# Side-chain swaps in a nanobody against a Shewanella Lon N-terminal domain protein

The target was a Lon N-terminal domain-containing protein from Shewanella, possibly a single domain of it. Its binding site combined a helix face with neighbouring strands and a loop.

Target sequence: MKDYLVVNVDDIRTNFFAKRLPVMPLPLAILPGGIQRLKIFEPKYLSMIKVAIEGEGFVVCLHKKDSPYSSSNWGVWVKIIDFNLGEGSILLIDIQALTMVKLNTVERDACGLLTAALTPIQHWGFREISAETRELVESLREIFKSHISLRELYKKTHFYDANWVCARFIEVLPLSLNEKEKFIFDYSFDQIEGFLHTLIQGTVKNS

Starting nanobody: QVQLQESGGGLVQPGGSLRLSCAASGTTLGLLPMGWYRQAPGKERELVASILSAELIKYAESVEGRFTISRDNVKNTLYLQMNSLKPEDTAMYYCRDDLGRSWGQGTQVTVSS

This is the structural model for those sequences.
Amino acid sequence: MKDYLVVNVDDIRTNFFAKRLPVMPLPLAILPGGIQRLKIFEPKYLSMIKVAIEGEGFVVCLHKKDSPYSSSNWGVWVKIIDFNLGEGSILLIDIQALTMVKLNTVERDACGLLTAALTPIQHWGFREISAETRELVESLREIFKSHISLRELYKKTHFYDANWVCARFIEVLPLSLNEKEKFIFDYSFDQIEGFLHTLIQGTVKNS
Amino acid sequence: QVQLQESGGGLVQPGGSLRLSCAASGTTLGLLPMGWYRQAPGKERELVASILSAELIKYAESVEGRFTISRDNVKNTLYLQMNSLKPEDTAMYYCRDDLGRSWGQGTQVTVSS
């Protein structure tokens, strides 16, 4: 149950308020417990990875074209958990999302990398599987079964945690980043569960 | 331009140990993934071990448990500790800066009775 970070608020207050991390805006949403594979080819991001490996990881936030620094005001603290070389010696990294954070002060450092001061965000906690969640679990298992890329990323899964299940759905469903952001911040867990059920029913009927 | 120089090869009996070193120069401190490769006579070069950080390391299945890769970013040096050597480990060993595609000149390891 503790394979991903469950953050104690008191520990966060003592550990985060003085810390700055590199920030990488991306056109994707990732939530705690999620794993993503990234292709890294730009020198800017190779420099960021060097800093992140020597430090405490980095933050992935949403790319927002019209915002300052083209970044959302929140993101997820991630650590690099694996690497590979892709075709043409392109670095592939697998990142695991640990904790949601608010970006309080975004700055560009001397190397041109974005950095931010961080405050942890409390998000959904552990939730037991209910009768309503069982259908989502079965659907997610089928998605993982049919998509080798997902199976390869997740050496451990947490189908016993309804939060983990719903988060994985939000990450993989073909929703706009704005829609995903609303699911993350504007709705209760029960509302999210209901919406995901509706989306899954629609996807199954259309396939 | 990165220059890589391997050392530490030699002749050793089966079950023995060697430690290879690769000194890097050319102002590219903090090179991301580096690796050790080997090439036996008549065979293609193969990956032995690769490192991104102290906690992100990969080994070929044939050497896992026997070999240990490490990197000292201060000294800009890559290491390969080779224990429990077998005749099948006989090869020219190369270090590589994987992103820059730079190779060293190699150091010979020979395991024979």

The target's helix presented Leu46, Ile49, Lys50 and Ile53. Its strands offered hydrophobic Ile80, Ile81, Phe83, Leu85 and Leu91, along with polar Asp82, Asn84 and Ser89. Numbering is sequential along each chain and follows no antibody scheme.

All structures were predicted, and every outcome came from comparing modelled interfaces, with nothing measured. Each mutant carried swaps in the nanobody and was judged against the baseline, meaning the best design up to that point.

## The helix face and the edge of CDR3

The first mutant was Ser53Val, at a CDR2 serine that rested against target Ile53. Incorporating it was predicted to reduce affinity sharply. The nanobody could no longer be placed reliably, perhaps because a branched side chain needed more room than the helix left.

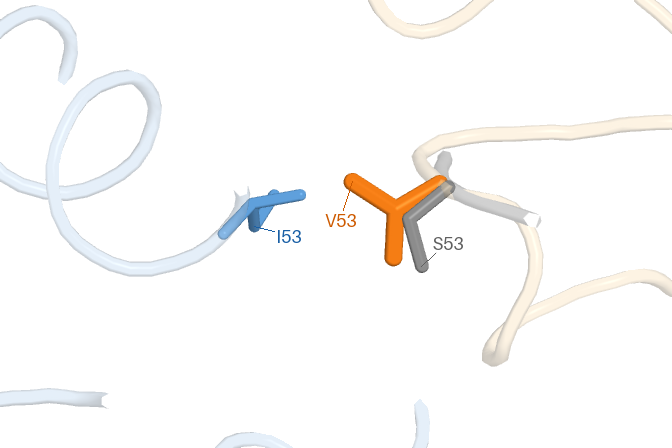
Ser53Val overlaid on the baseline pose near target Ile53, with the old side chain gray, the new one orange and target residues blue. Dashes in these pictures mark polar contacts in a single prediction; the description keeps to bonds found in a majority of the models.

Leu32Ile + Arg101Gly changed a CDR1 leucine lying on target Leu46 and Lys50, and a CDR3 arginine that touched target Ser89 and hydrogen-bonded to the Gly88 backbone. The computed verdict was strongly detrimental. No dependable complex emerged, and this mutant alone could not assign blame to either swap.

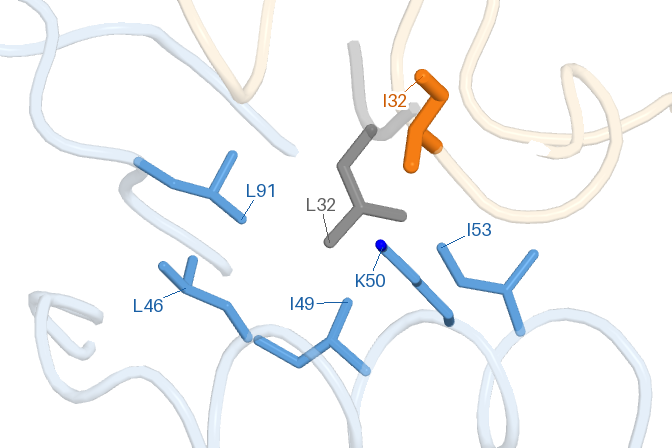
Leu32Ile with target Leu46, Ile49, Lys50, Ile53 and Leu91.

Leu52Ser shortened a CDR2 residue that bridged target Ile53 and Phe83. Think of it as a large downgrade to predicted binding. The pose became uncertain, probably because a small polar serine could not fill the greasy space between helix and strand.

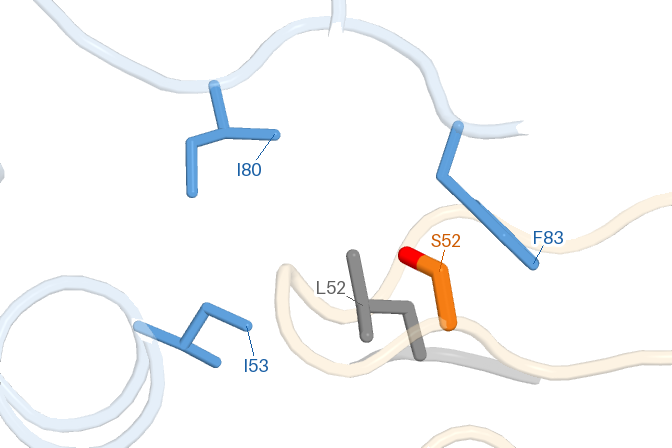
Leu52Ser overlaid on the baseline pose, with target Ile53, Ile80 and Phe83.

Leu29Val + Leu99Thr trimmed a CDR1 leucine that grazed target Lys50 and a CDR3 leucine seated on target Leu46 and Leu91. In this mutant the modelled interaction was strengthened, and it became the baseline. Val29 brushed target Ser47, Thr99 only skimmed Leu46, Ser89 and Leu91, and the nanobody's Arg96 gained a hydrogen bond to target Ser89. Smaller side chains may have let the loops settle differently, though neither swap was tested alone.

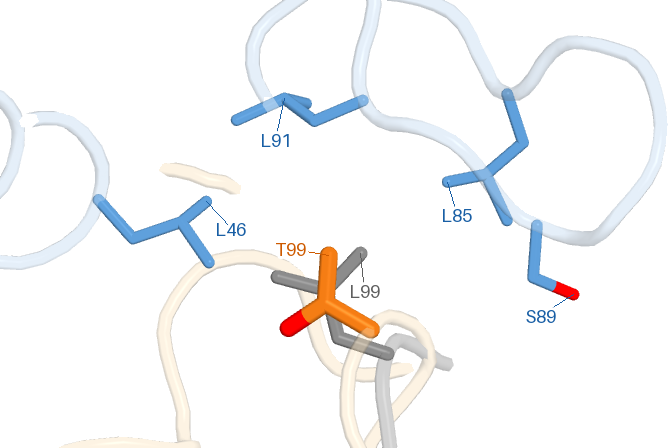
Leu99Thr with target Leu46, Leu85, Ser89 and Leu91.

Leu32Ile was then tried by itself, where leucine now contacted target Leu46, Ile49 and Lys50. Predicted binding went down steeply, leaving no trustworthy pose. Isoleucine matches leucine in size but branches closer to the backbone, so shape probably mattered against this helix.

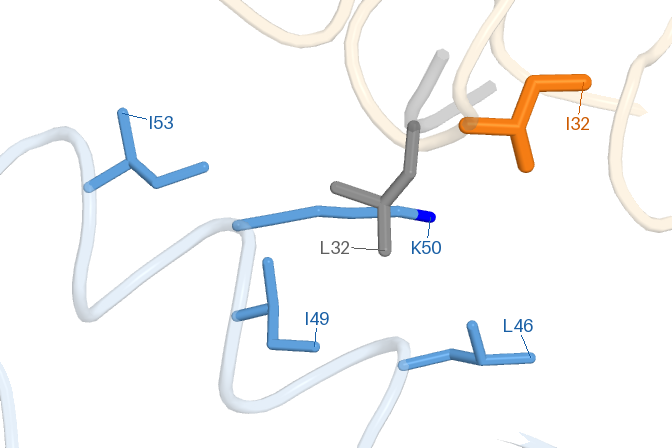
Leu32Ile with target Leu46, Ile49, Lys50 and Ile53.

## CDR2 beside the strand

Leu56Met altered the residue lying across target Ile80, Ile81 and Phe83. Incorporating it was expected to cut affinity severely. No clear binding mode remained, and flexible, unbranched methionine may have fitted the strand less snugly.

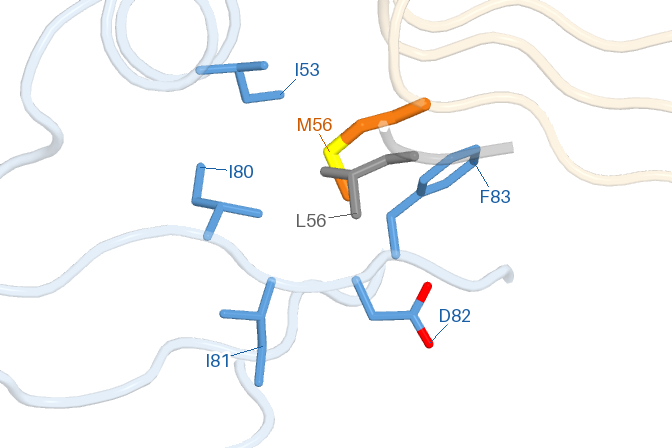
Leu56Met with target Ile53, Ile80, Ile81, Asp82 and Phe83.

Leu56Val put a shorter side chain in place of the same leucine. The predicted verdict was heavily detrimental. Placement was again unreliable, plausibly because valine lacked the reach to cover that patch.

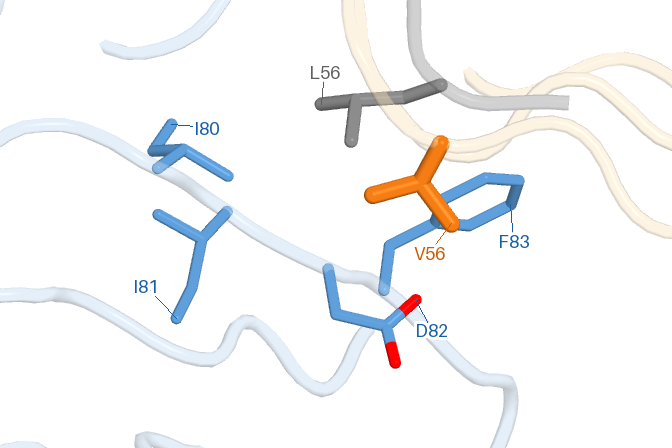
Leu56Val overlaid on the baseline pose, with target Ile80, Ile81, Asp82 and Phe83.

Ala54Ser added a hydroxyl to a CDR2 residue that had no consistent contact with the target. It amounted to a major downgrade in modelled binding. The complex became uncertain, a result the contacts did not explain.

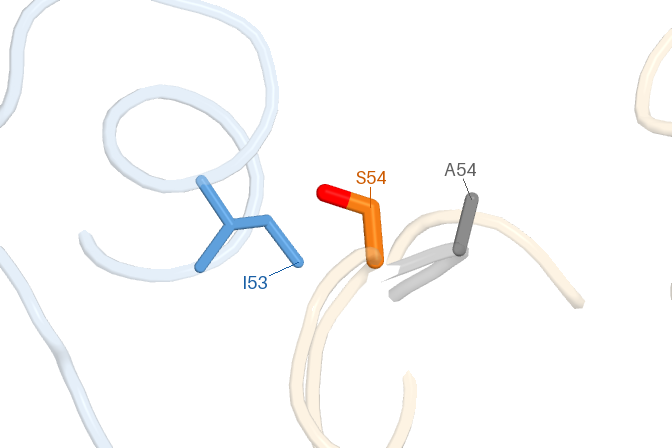
Ala54Ser overlaid on the baseline pose, with target Ile53.

## The target surface from Asp82 to Leu91

Pro33Phe + Thr99Met enlarged both a CDR1 proline sitting on target Phe83 and Leu91 and the threonine that skimmed target Leu46, Ser89 and Leu91. In this mutant the computed interaction was greatly weakened, with no settled pose. The added bulk may have crowded the area around Leu91, but either swap could have been responsible.

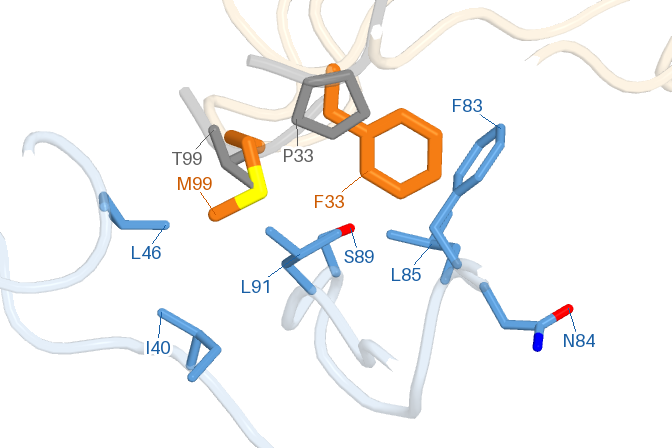
Pro33Phe + Thr99Met with target residues including Leu46, Phe83, Leu85, Ser89 and Leu91.

Arg101Glu reversed the charge of the CDR3 residue that bonded to the target's Gly88 backbone and leaned on Ser89. Predicted binding went up substantially, and the swap joined the baseline. Glu101 stayed against Ser89 and now hydrogen-bonded to it, while the nanobody's Thr99 settled onto target Leu91. A carboxylate is a good acceptor for a serine hydroxyl, which may account for the gain.

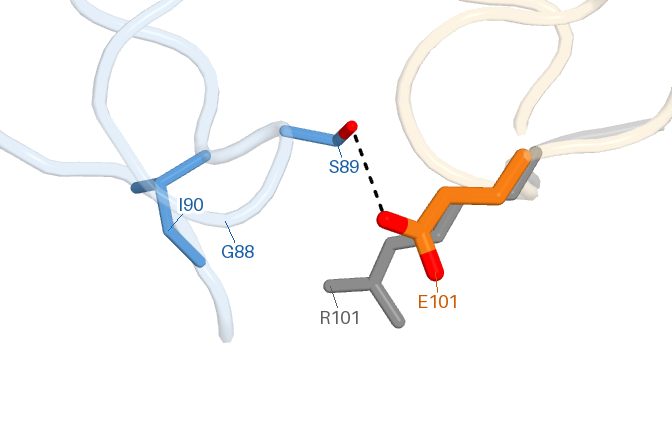
Arg101Glu with target Gly88, Ser89 and Ile90.

Leu56Val + Asp98Phe changed the leucine on target Ile80, Ile81 and Phe83, together with a CDR3 aspartate resting on target Leu85. Incorporating the pair was predicted to reduce affinity drastically, and no credible pose resulted. Leu56Val had already done this alone, so little could be learned about Phe98.

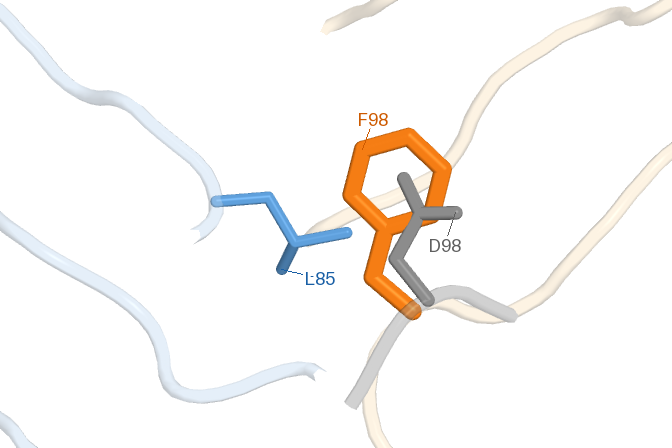
Asp98Phe overlaid on the baseline pose, with target Leu85.

Lys58Leu replaced a CDR2 lysine that formed a salt bridge with target Asp82, lay against Phe83 and hydrogen-bonded to its backbone. The modelled verdict was severely detrimental. The nanobody had no well-defined position, probably because leucine could supply neither the charge nor the hydrogen bond.

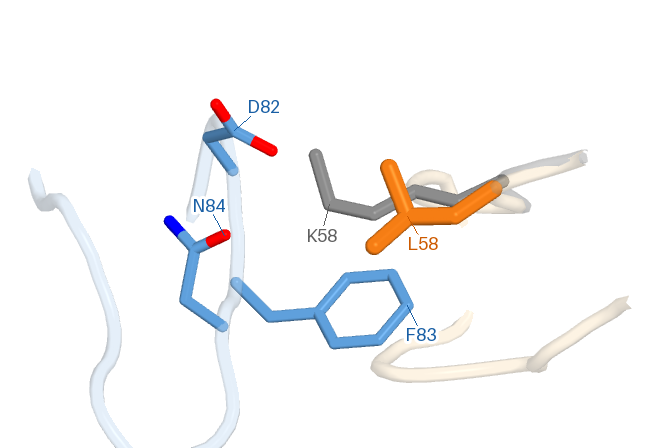
Lys58Leu overlaid on the baseline pose, with target Asp82, Phe83 and Asn84.

Leu56Tyr brought an aromatic ring to the position covering target Ile80, Ile81 and Phe83. Think of it as a steep downgrade to expected binding. Like methionine and valine, tyrosine gave no reliable complex, suggesting that this patch favored leucine's particular shape.

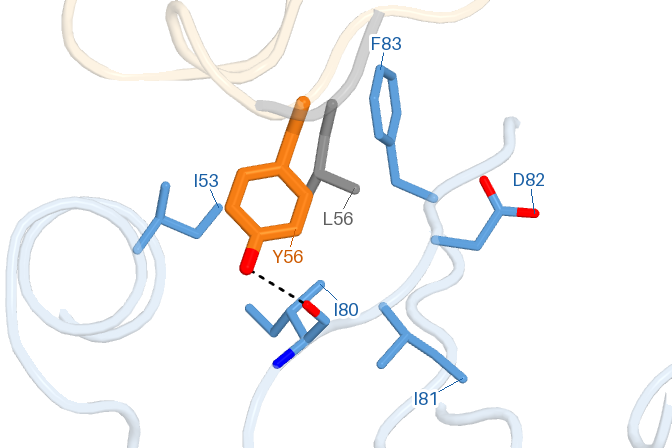
Leu56Tyr with target Ile53, Ile80, Ile81, Asp82 and Phe83.

Leu52Pro changed the leucine that by now touched target Ile53, Phe83 and Leu91. In this mutant the predicted interaction was much weaker and the pose unresolved. Proline, like serine, probably left the space underfilled, and it may also have strained the CDR2 backbone.

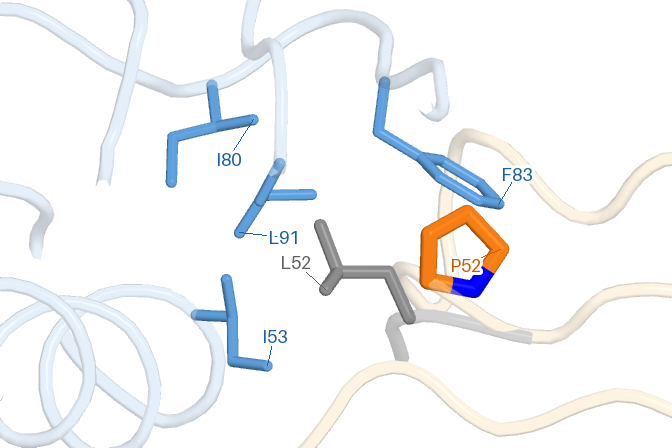
Leu52Pro overlaid on the baseline pose, with target Ile53, Ile80, Phe83 and Leu91.

Pro33Leu replaced the CDR1 proline, whose contact in this baseline was target Phe83. Computed binding went up, and the swap was carried forward. Leu33 reached target Leu85 as well as Phe83. The backbones of nanobody Val29 and Leu31 gained hydrogen bonds to target Lys50, and Lys58 gained one to target Asn84, although Thr99 lost its packing against Leu91. Leucine's longer reach probably helped, and removing the proline may have freed CDR1 to adjust.

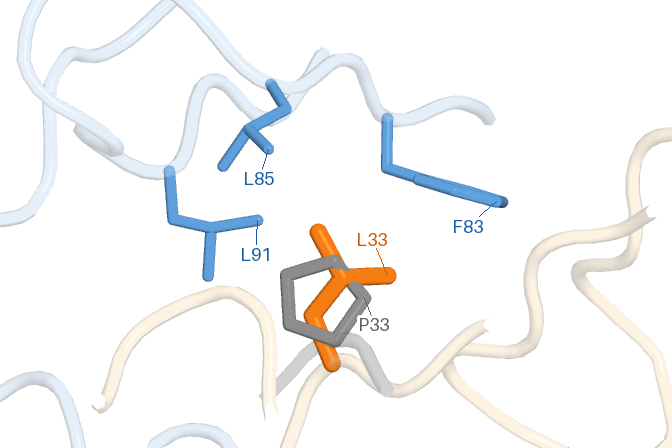
Pro33Leu with target Phe83, Leu85 and Leu91.

## CDR1 at target Lys50, and the CDR3 rim

Leu31Ile changed a residue whose backbone hydrogen-bonded to target Lys50. Incorporating it was predicted to reduce affinity. Ile31 only grazed the lysine, so branching near the main chain may have shifted the backbone out of bonding position.

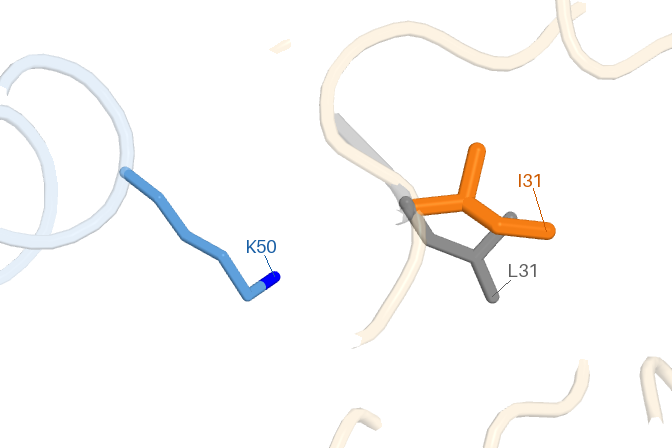
Leu31Ile with target Lys50.

Thr28Tyr + Glu101Ile altered a CDR1 threonine in light contact with target Lys50 and the glutamate bonded to target Ser89. The computed verdict was strongly detrimental. Tyr28 found no steady partner, and Ile101 touched Ser89 without a hydrogen bond. Nanobody Leu33 picked up target Leu91, but Val29 and Leu31 lost their backbone bonds to Lys50. The lost polar contacts were a likely cause, though the two swaps could not be separated.

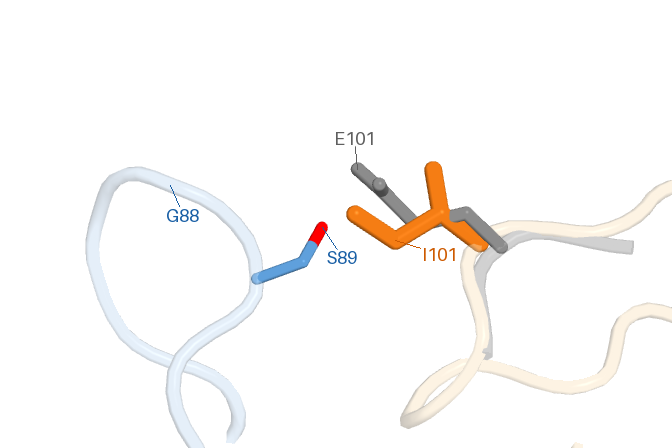
Glu101Ile with target Gly88 and Ser89.

Leu31Ile + Asp98Glu revisited the residue bonded to target Lys50 and lengthened the aspartate on target Leu85. The pair was a downgrade to predicted binding. Ile31 again merely brushed Lys50, and Glu98 kept its contact with Leu85 while nanobody Leu33 lost its own. Leu31Ile alone had fared similarly, so the effect of Glu98 remained unclear.

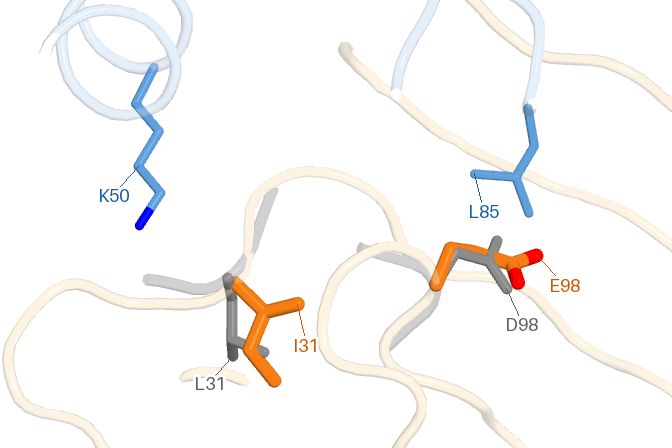
Leu31Ile + Asp98Glu with target Lys50 and Leu85.

## The whole interface

The best design carried Leu29Val + Pro33Leu + Leu99Thr + Arg101Glu. Its predicted binding was far better than that of the starting nanobody, and its interface was modelled with confidence, including a hydrogen bond from framework Asn73 to target Glu54.

Final nanobody: QVQLQESGGGLVQPGGSLRLSCAASGTTVGLLLMGWYRQAPGKERELVASILSAELIKYAESVEGRFTISRDNVKNTLYLQMNSLKPEDTAMYYCRDDTGESWGQGTQVTVSS

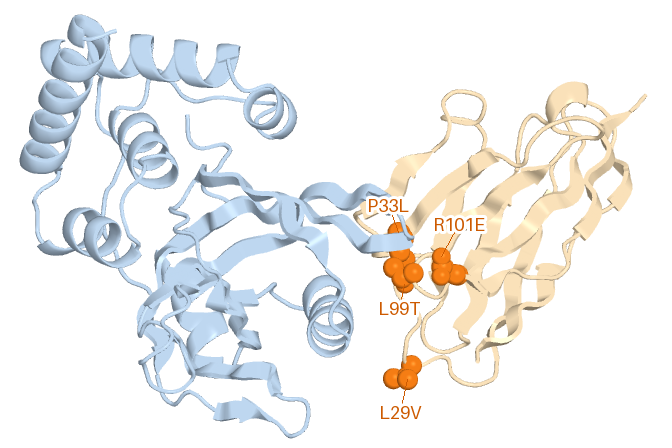
The final complex, with the target pale blue, the nanobody pale orange and side chains that differ from the start as orange spheres.

The predictions favored a hydrophobic centre built from nanobody leucines: Leu32 on the target helix, Leu52 between Ile53 and Phe83, Leu56 along the strand, and Leu33 across Phe83 and Leu85. Around it they favored specific polar partners, namely Lys58 for target Asp82 and Asn84, Glu101 for target Ser89, and a CDR1 backbone positioned to bond with target Lys50.

They argued against replacing the leucines at nanobody positions 31, 32, 52 and 56, where even isoleucine at 31 or 32 and methionine at 56 were costly. They also disfavored trading Lys58 for leucine, or enlarging Ser53 and Ala54, which did best in the models when left small.